Side-chain swaps in a minibinder against a Paracoccus DUF306 protein

The starting design was a 67-residue minibinder that laid a strand alongside a strand of its target, a DUF306 domain-containing protein from Paracoccus.

Target: MRLPVPLGLILPLLAACAPTGPAVPGGPEAWRVLSVGEARPPQGTSPVIRFEPGGRVSGTGACNGFFGPGQITPPVRIGPLGATLMACAPAAMEFDALLHAALGRVDGAAPQPGGQLDLTAAGRPVVRLGSAPAP

Starting design: QPPLKFKIVGDDENSPESLVEVLKSEGLVDDEIKSEEEKRELYEYLVEKYGTEDKNEIFNLFIEENQ

Computed backbone of the complex, before any changes:
């Protein structure tokens, strides 16, 4: 028994289990849209937002994709956005209208426990984001 | 009049500059267009080129031509 016990193996396992904190700023990372105000995504939809280098935002609403200028580093601003125009269930299209309007009002971003991120307007959360689950 | 494939959203002011901002973010126009005067000049050029002042019609025509 001449091999040392590699205590370092424990540290990599802890790092692998740690949730990835919010990627703010500068990385392309998908965020799940948990809510817009009190509205939740309709069942069967999985809206996501990605913040990309160079101040670009992209994502998929409950129905339509969107893209445009945006950053969550100061000065925090999202929009104006281009969006696709597919027809979906009315609830999904209504959620997207709420999402687009709320994103246009965002002026701040506040990390939250559990790897969540609040997008704020005048200090009030208007879009709540969760970290994307692993594939 | 073909149906639109895209629209500008999240733009409470509904300004001509919002079209140019979206096009810039998508790398479809020169990123050195920065002043409000330059953005308006580009918008006015696109109005003349496509024969419409409707931002959403311009957006769709521009995207189709440049994809």
């Amino acid at each position: 028994m001449r091999l040392p016990v590699p205590l370092g193996l424990i540290l990599p396992l802890l790092a692998a289990c740690a949730p990835t904190g919010p990627a703010v700023p500068g990385g392309p990372e998908a965020w799940r849209v948990l809510s817009v105000g009190e509205a939740r995504p309709p069942q069967g939809t999985s809206p996501v937002i990605r913040f990309e280098p160079g101040g670009r935002v992209s994502g998929t609403g409950a129905c339509n994709g969107f893209f445009g200028p945006g950053q969550i580093t100061p000065p925090v601003r999202i929009g104006p956005l281009g969006a696709t125009l597919m027809a979906c269930a009315p609830a999904a299209m209504e959620f997207d209208a709420l999402l687009h309007a709320a994103l246009g009002r965002v002026d701040g971003a506040a990390p939250q426990p559990g790897g969540q991120l609040d997008l704020t307007a005048a200090g009030r959360p208007v879009v709540r984001l969760g970290s994307a689950p692993a594939p | 009049q073909p149906p639109l494939k895209f629209k500008i959203v999240g733009d409470d002011e509904n300004s001509p500059e919002s079209l140019v901002e979206v096009l810039k973010s998508e790398g479809l126009v020169d990123d050195e267009i920065k002043s409000e005067e330059e953005k308006r000049e580009l918008y006015e050029y696109l109005v003349e080129k496509y024969g419409t002042e409707d931002k959403n019609e311009i957006f769709n025509l521009f995207i189709e031509e440049n994809q």

Binder residues Lys5, Lys7 and Val9 formed backbone hydrogen bonds with target Leu85, Ala83 and Leu81, respectively. The binder's first helix lay across target Phe67 and Pro80, with salt bridges to target Arg56 and Arg77. All structures and binding outcomes described here were predicted computationally rather than measured. Each step altered the working design, the best one so far, and was compared with it.

The first step, F59L, replaced a phenylalanine in the binder's third helix that rested against target Phe67 and Gly82. The predicted interaction with the target suffered greatly. Leu59 kept no lasting contact, probably because it lacked the reach and flat face of the ring.

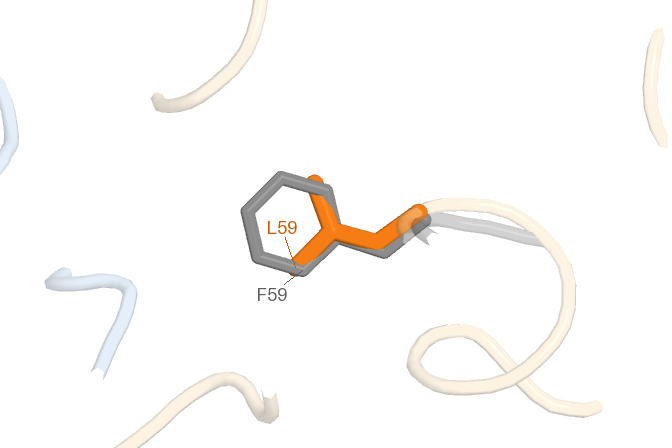
F59L, with no target residue near enough to draw; close-ups show old side chains in gray, new ones in orange and target residues in blue. Each close-up shows one of several predicted models, with close polar atoms joined by dashes; the discussion ignores those that don't recur across predictions.

S25I changed a serine in the binder's first helix that met target Gly68 and Pro69. This swap appeared favorable to predicted binding and entered the working design. Ile25 retained both contacts and added target Gly55 and Arg56. A branched nonpolar side chain plausibly covered more of this glycine-rich surface.

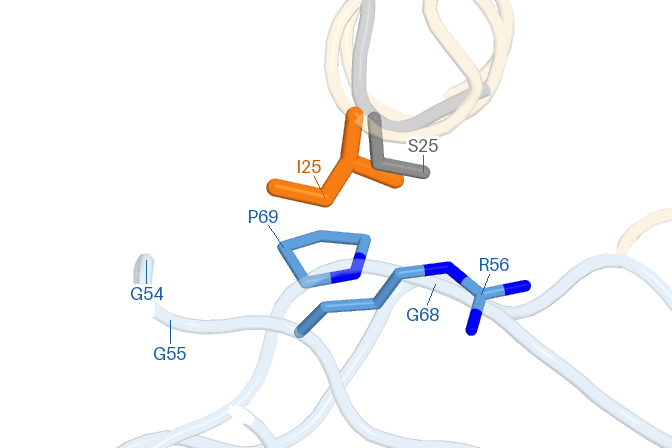
S25I with target Gly54, Gly55, Arg56, Gly68 and Pro69.

Next came G10R, at a binder loop glycine that grazed target Ile78, Gly79, Pro80, His100 and Gly104. It worsened modelled binding sharply. Arg10 lay against only Gly104, suggesting that this close approach left little room for a long side chain.

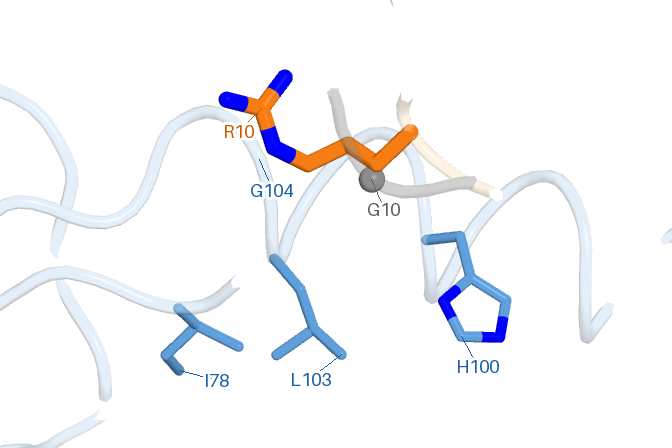
G10R with target Ile78, His100, Leu103 and Gly104.

V9F enlarged a binder strand residue nestled against target Leu81, Ala83 and His100. Predicted binding was severely impaired. The backbone hydrogen bond survived, but both Phe9 and binder Val22 lost their packing against Leu81. The ring was probably too bulky, and a new salt bridge from binder Asp11 to target Arg77 did not compensate.

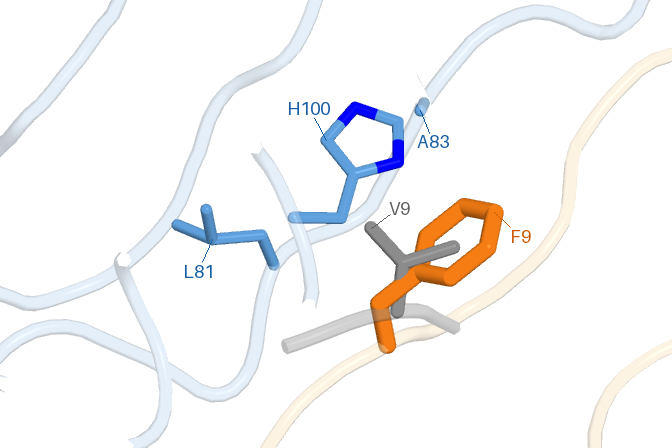
V9F with target Leu81, Ala83 and His100.

D11R and F62K were made together. In the binder, loop residue Asp11 touched target Pro80, while Phe62 in the third helix had no steady partner on the target. The modelled interaction suffered badly, and the variant could not be placed reliably. Neither swap could be blamed individually.

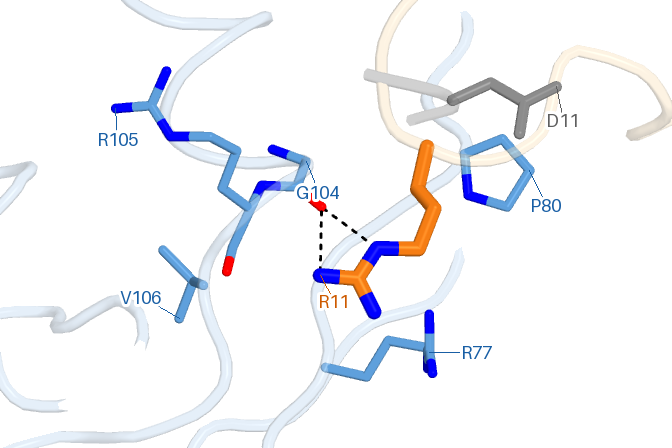
D11R with target Arg77, Pro80, Gly104, Arg105 and Val106.

The next step paired E26Y with V29I. Glu26, in the binder's first helix, formed a salt bridge with target Arg56 and touched Phe67; loop residue Val29 made no stable contact. The pair seemed highly unfavorable to computed binding. Tyr26 still met Phe67 but lost the bridge. Binder Ile25 gained contact with Phe67, whereas Phe6 and Phe59 lost it. The missing charge and rearranged packing were plausible causes, although V29I was not tested separately.

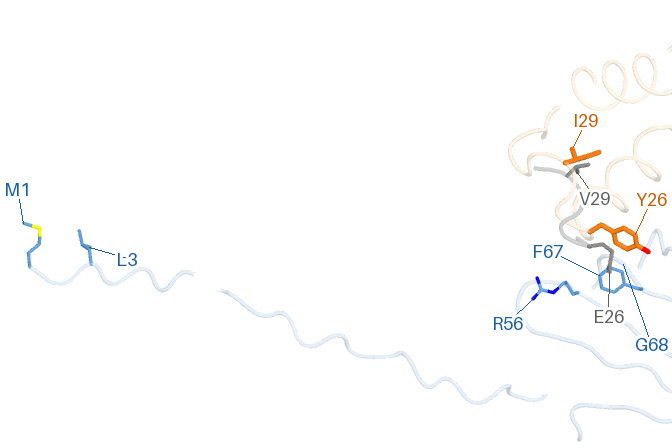
E26Y and V29I with target Met1, Leu3, Arg56, Phe67 and Gly68.

L28P and F62M altered a binder loop and the third helix, at positions without persistent target contacts. Together they greatly worsened predicted binding, leaving no dependable placement. Proline may have strained the loop, or Phe62 may have supported the fold, but the contacts offered no explanation.

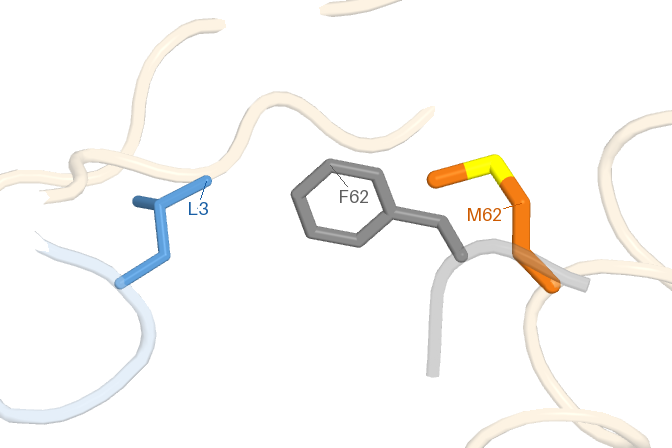
F62M, overlaid on the earlier design's pose, with target Leu3.

D11R was then combined with L42V. Binder Asp11 lay against target Pro80, and Leu42, in the second helix, had no regular target contact. Predicted binding was improved, and both swaps were carried forward. Arg11 lay along target Arg77, Gly79 and Gly104 and hydrogen-bonded to the backbones of Ile78, Gly104 and Val106. Binder Asp12 gained a salt bridge with Arg77, perhaps offsetting the two neighboring positive charges. Arginine's several hydrogen-bond donors suit backbone carbonyls, but Val42, though still making no contact, may also have contributed. The earlier loss with D11R now seemed more likely to involve F62K.

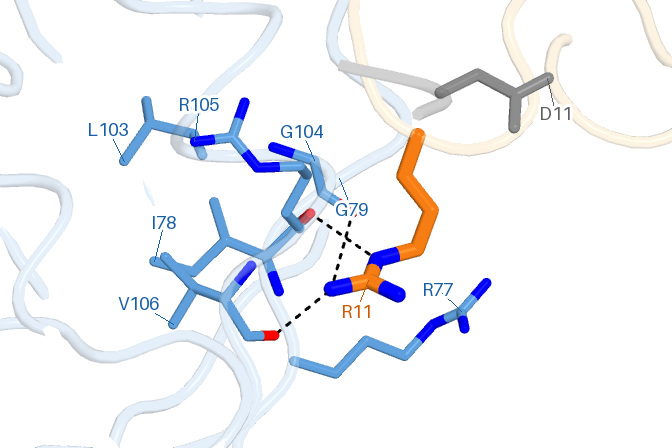
D11R with target Arg77, Ile78, Gly79 and Leu103 through Val106.

S15E and S18A replaced two binder serines: Ser15, in a loop without steady target contact, and Ser18, in the first helix against target Pro80. The computed interaction was essentially unaffected, and neither swap was kept. Glu15 found no partner, and binder Ile25 lost contact with target Gly55. Ala18 still met Pro80, suggesting that the hydroxyl was dispensable.

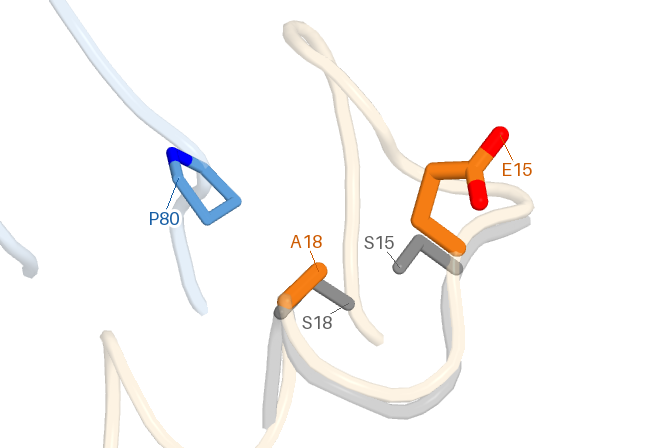
S18A and S15E with target Pro80.

E32S shortened a binder loop residue that had no sustained target contact. It seemed inconsequential for predicted binding and was not adopted. Ser32 likewise engaged nothing. Binder Ile25 again lost target Gly55, so that contact was probably marginal.

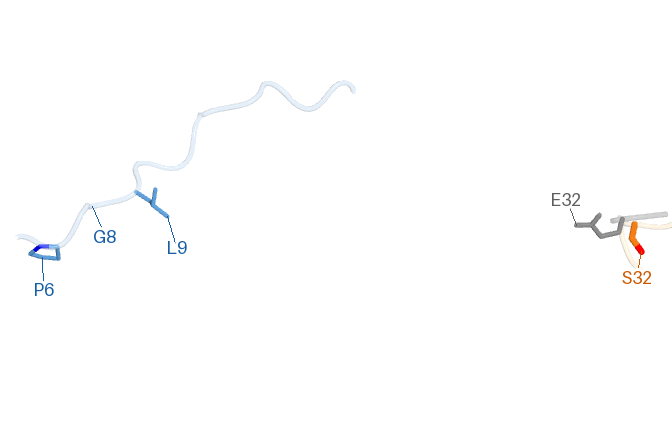
E32S with target Pro6, Gly8 and Leu9.

R11G removed the binder side chain that hydrogen-bonded to the backbones of target Ile78, Gly104 and Val106. It worsened modelled binding drastically. Gly11 only brushed Gly104, and the bridge from binder Asp12 to target Arg77 disappeared. This single swap supported Arg11 as an anchor, although glycine may also have loosened the loop.

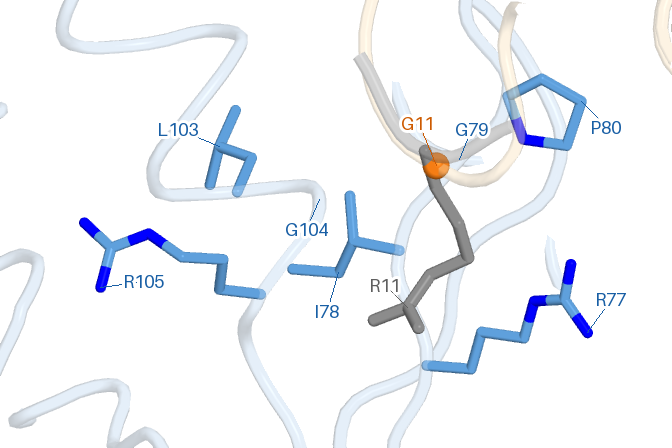
R11G with target Arg77 through Pro80 and Leu103 through Arg105.

I25S was paired with E32S. Binder Ile25 covered target Gly55, Arg56, Gly68 and Pro69, while Glu32 had no steady partner. Predicted binding was impaired. Ser25 reached only Gly68 and Pro69. Because E32S alone had made little difference, the lost isoleucine packing was the likely cause.

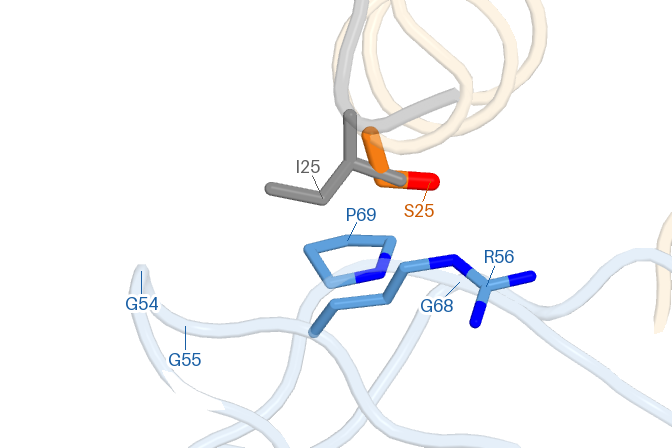
I25S with target Gly54, Gly55, Arg56, Gly68 and Pro69.

I8L changed a binder strand residue in light contact with target Pro80, Leu81 and Gly82. The modelled interaction suffered. Leu8 skimmed only Leu81. Isoleucine branches close to the backbone and generally suits strands better, which may have mattered alongside these faint contacts.

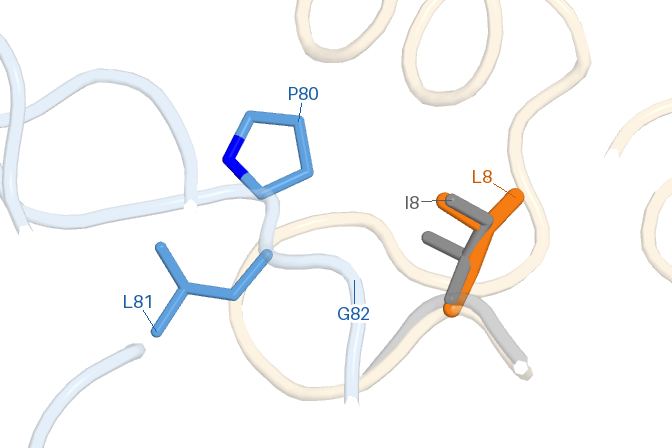
I8L with target Pro80, Leu81 and Gly82.

R11L and E21L replaced two charged binder residues. Arg11 held its three hydrogen bonds to the target backbone, and Glu21, in the first helix, by now touched only target Pro80. The combination appeared very unfavorable to predicted binding, and its position on the target was uncertain. A leucine side chain cannot donate hydrogen bonds, which fitted the R11G result, but E21L may have shared responsibility.

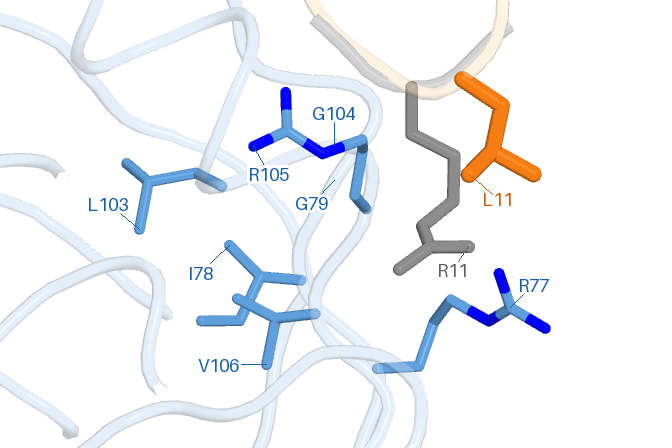
R11L with target Arg77, Ile78, Gly79 and Leu103 through Val106.

V22S altered a valine in the binder's first helix that sat against target Phe67, Pro80 and Leu81. It worsened computed binding markedly, and no trustworthy arrangement emerged. A small polar side chain probably left this hydrophobic patch underfilled.

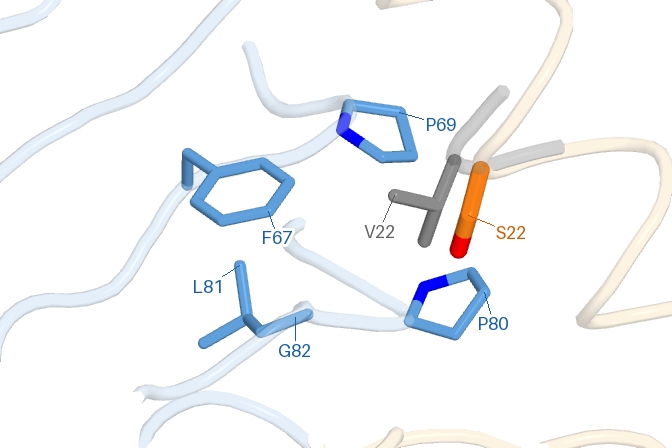
V22S with target Phe67, Pro69, Pro80, Leu81 and Gly82.

S18F was combined with V42K. Binder Ser18 touched target Pro80, while Val42 had no lasting target contact. Predicted binding was heavily impaired, and the variant could not be positioned with confidence. A ring may have crowded Pro80 where serine and alanine fitted, or lysine may have disturbed the binder's fold.

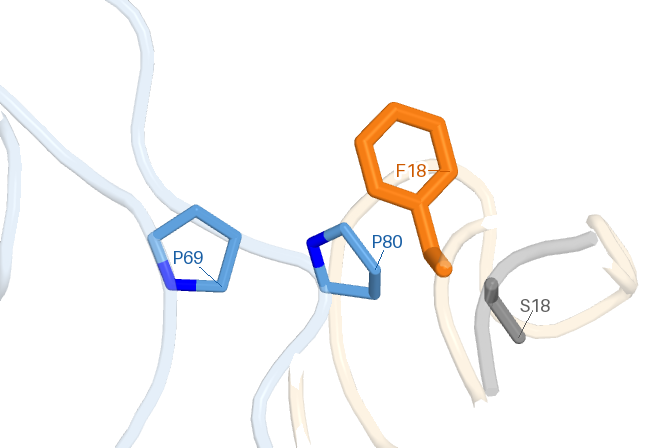
S18F with target Pro69 and Pro80.

D12Y replaced the binder loop aspartate that formed a salt bridge with target Arg77. The predicted interaction suffered greatly. Tyr12 made no steady contact, and binder Arg11 lost its hydrogen bond to target Ile78. The negative charge had probably helped Arg11 settle beside Arg77.

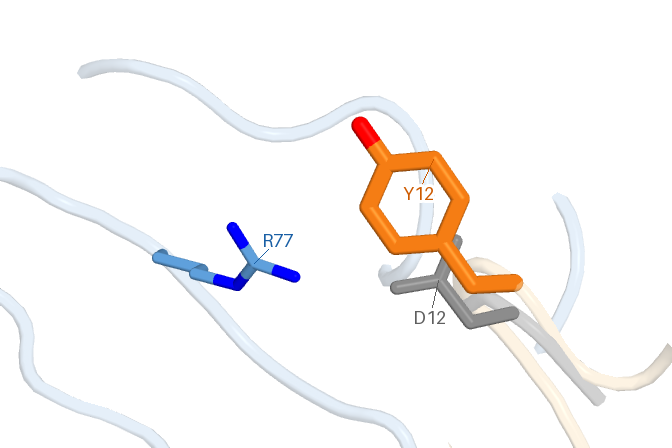
D12Y with target Arg77.

The best design overall carried S25I, D11R and L42V. It was predicted to bind far better than the starting design, with a confidently modelled interface.

Final design: QPPLKFKIVGRDENSPESLVEVLKIEGLVDDEIKSEEEKREVYEYLVEKYGTEDKNEIFNLFIEENQ

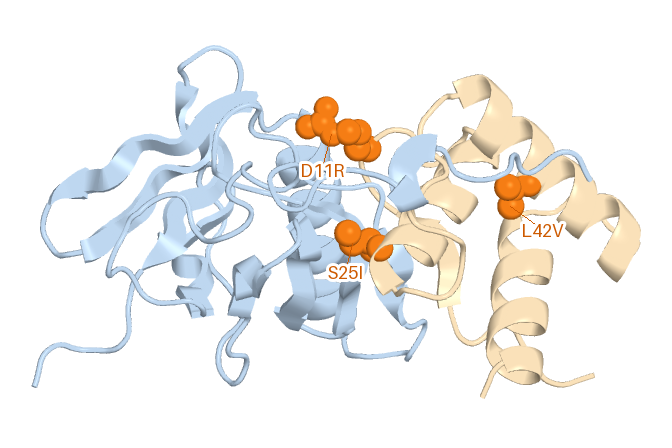
The final complex, with the target pale blue, the binder pale orange and side chains that differ from the start as orange spheres.

For this target, the predictions favored a binder strand paired with target Leu81, Ala83 and Leu85, with isoleucine at binder position 8, compact valine at 9 and glycine at 10. The nonpolar surface around target Phe67 and Pro80 called for binder Val22 and Phe59, accompanied by Phe6, which was never varied. Binder Ile25 extended that coverage toward target Arg56. The favored polar arrangement had binder Arg11 donating hydrogen bonds to the target backbone, Asp12 pairing with target Arg77 and, less certainly, Glu26 pairing with target Arg56.

The predictions argued against bulk at binder positions 9 and 10, smaller side chains at 11, 22, 25 and 59, and loss of the acid at 12. Enlarging position 18 or replacing Leu28 or Phe62 also looked risky, though these were tested only in pairs. Binder positions 15 and 32 tolerated the swaps tried.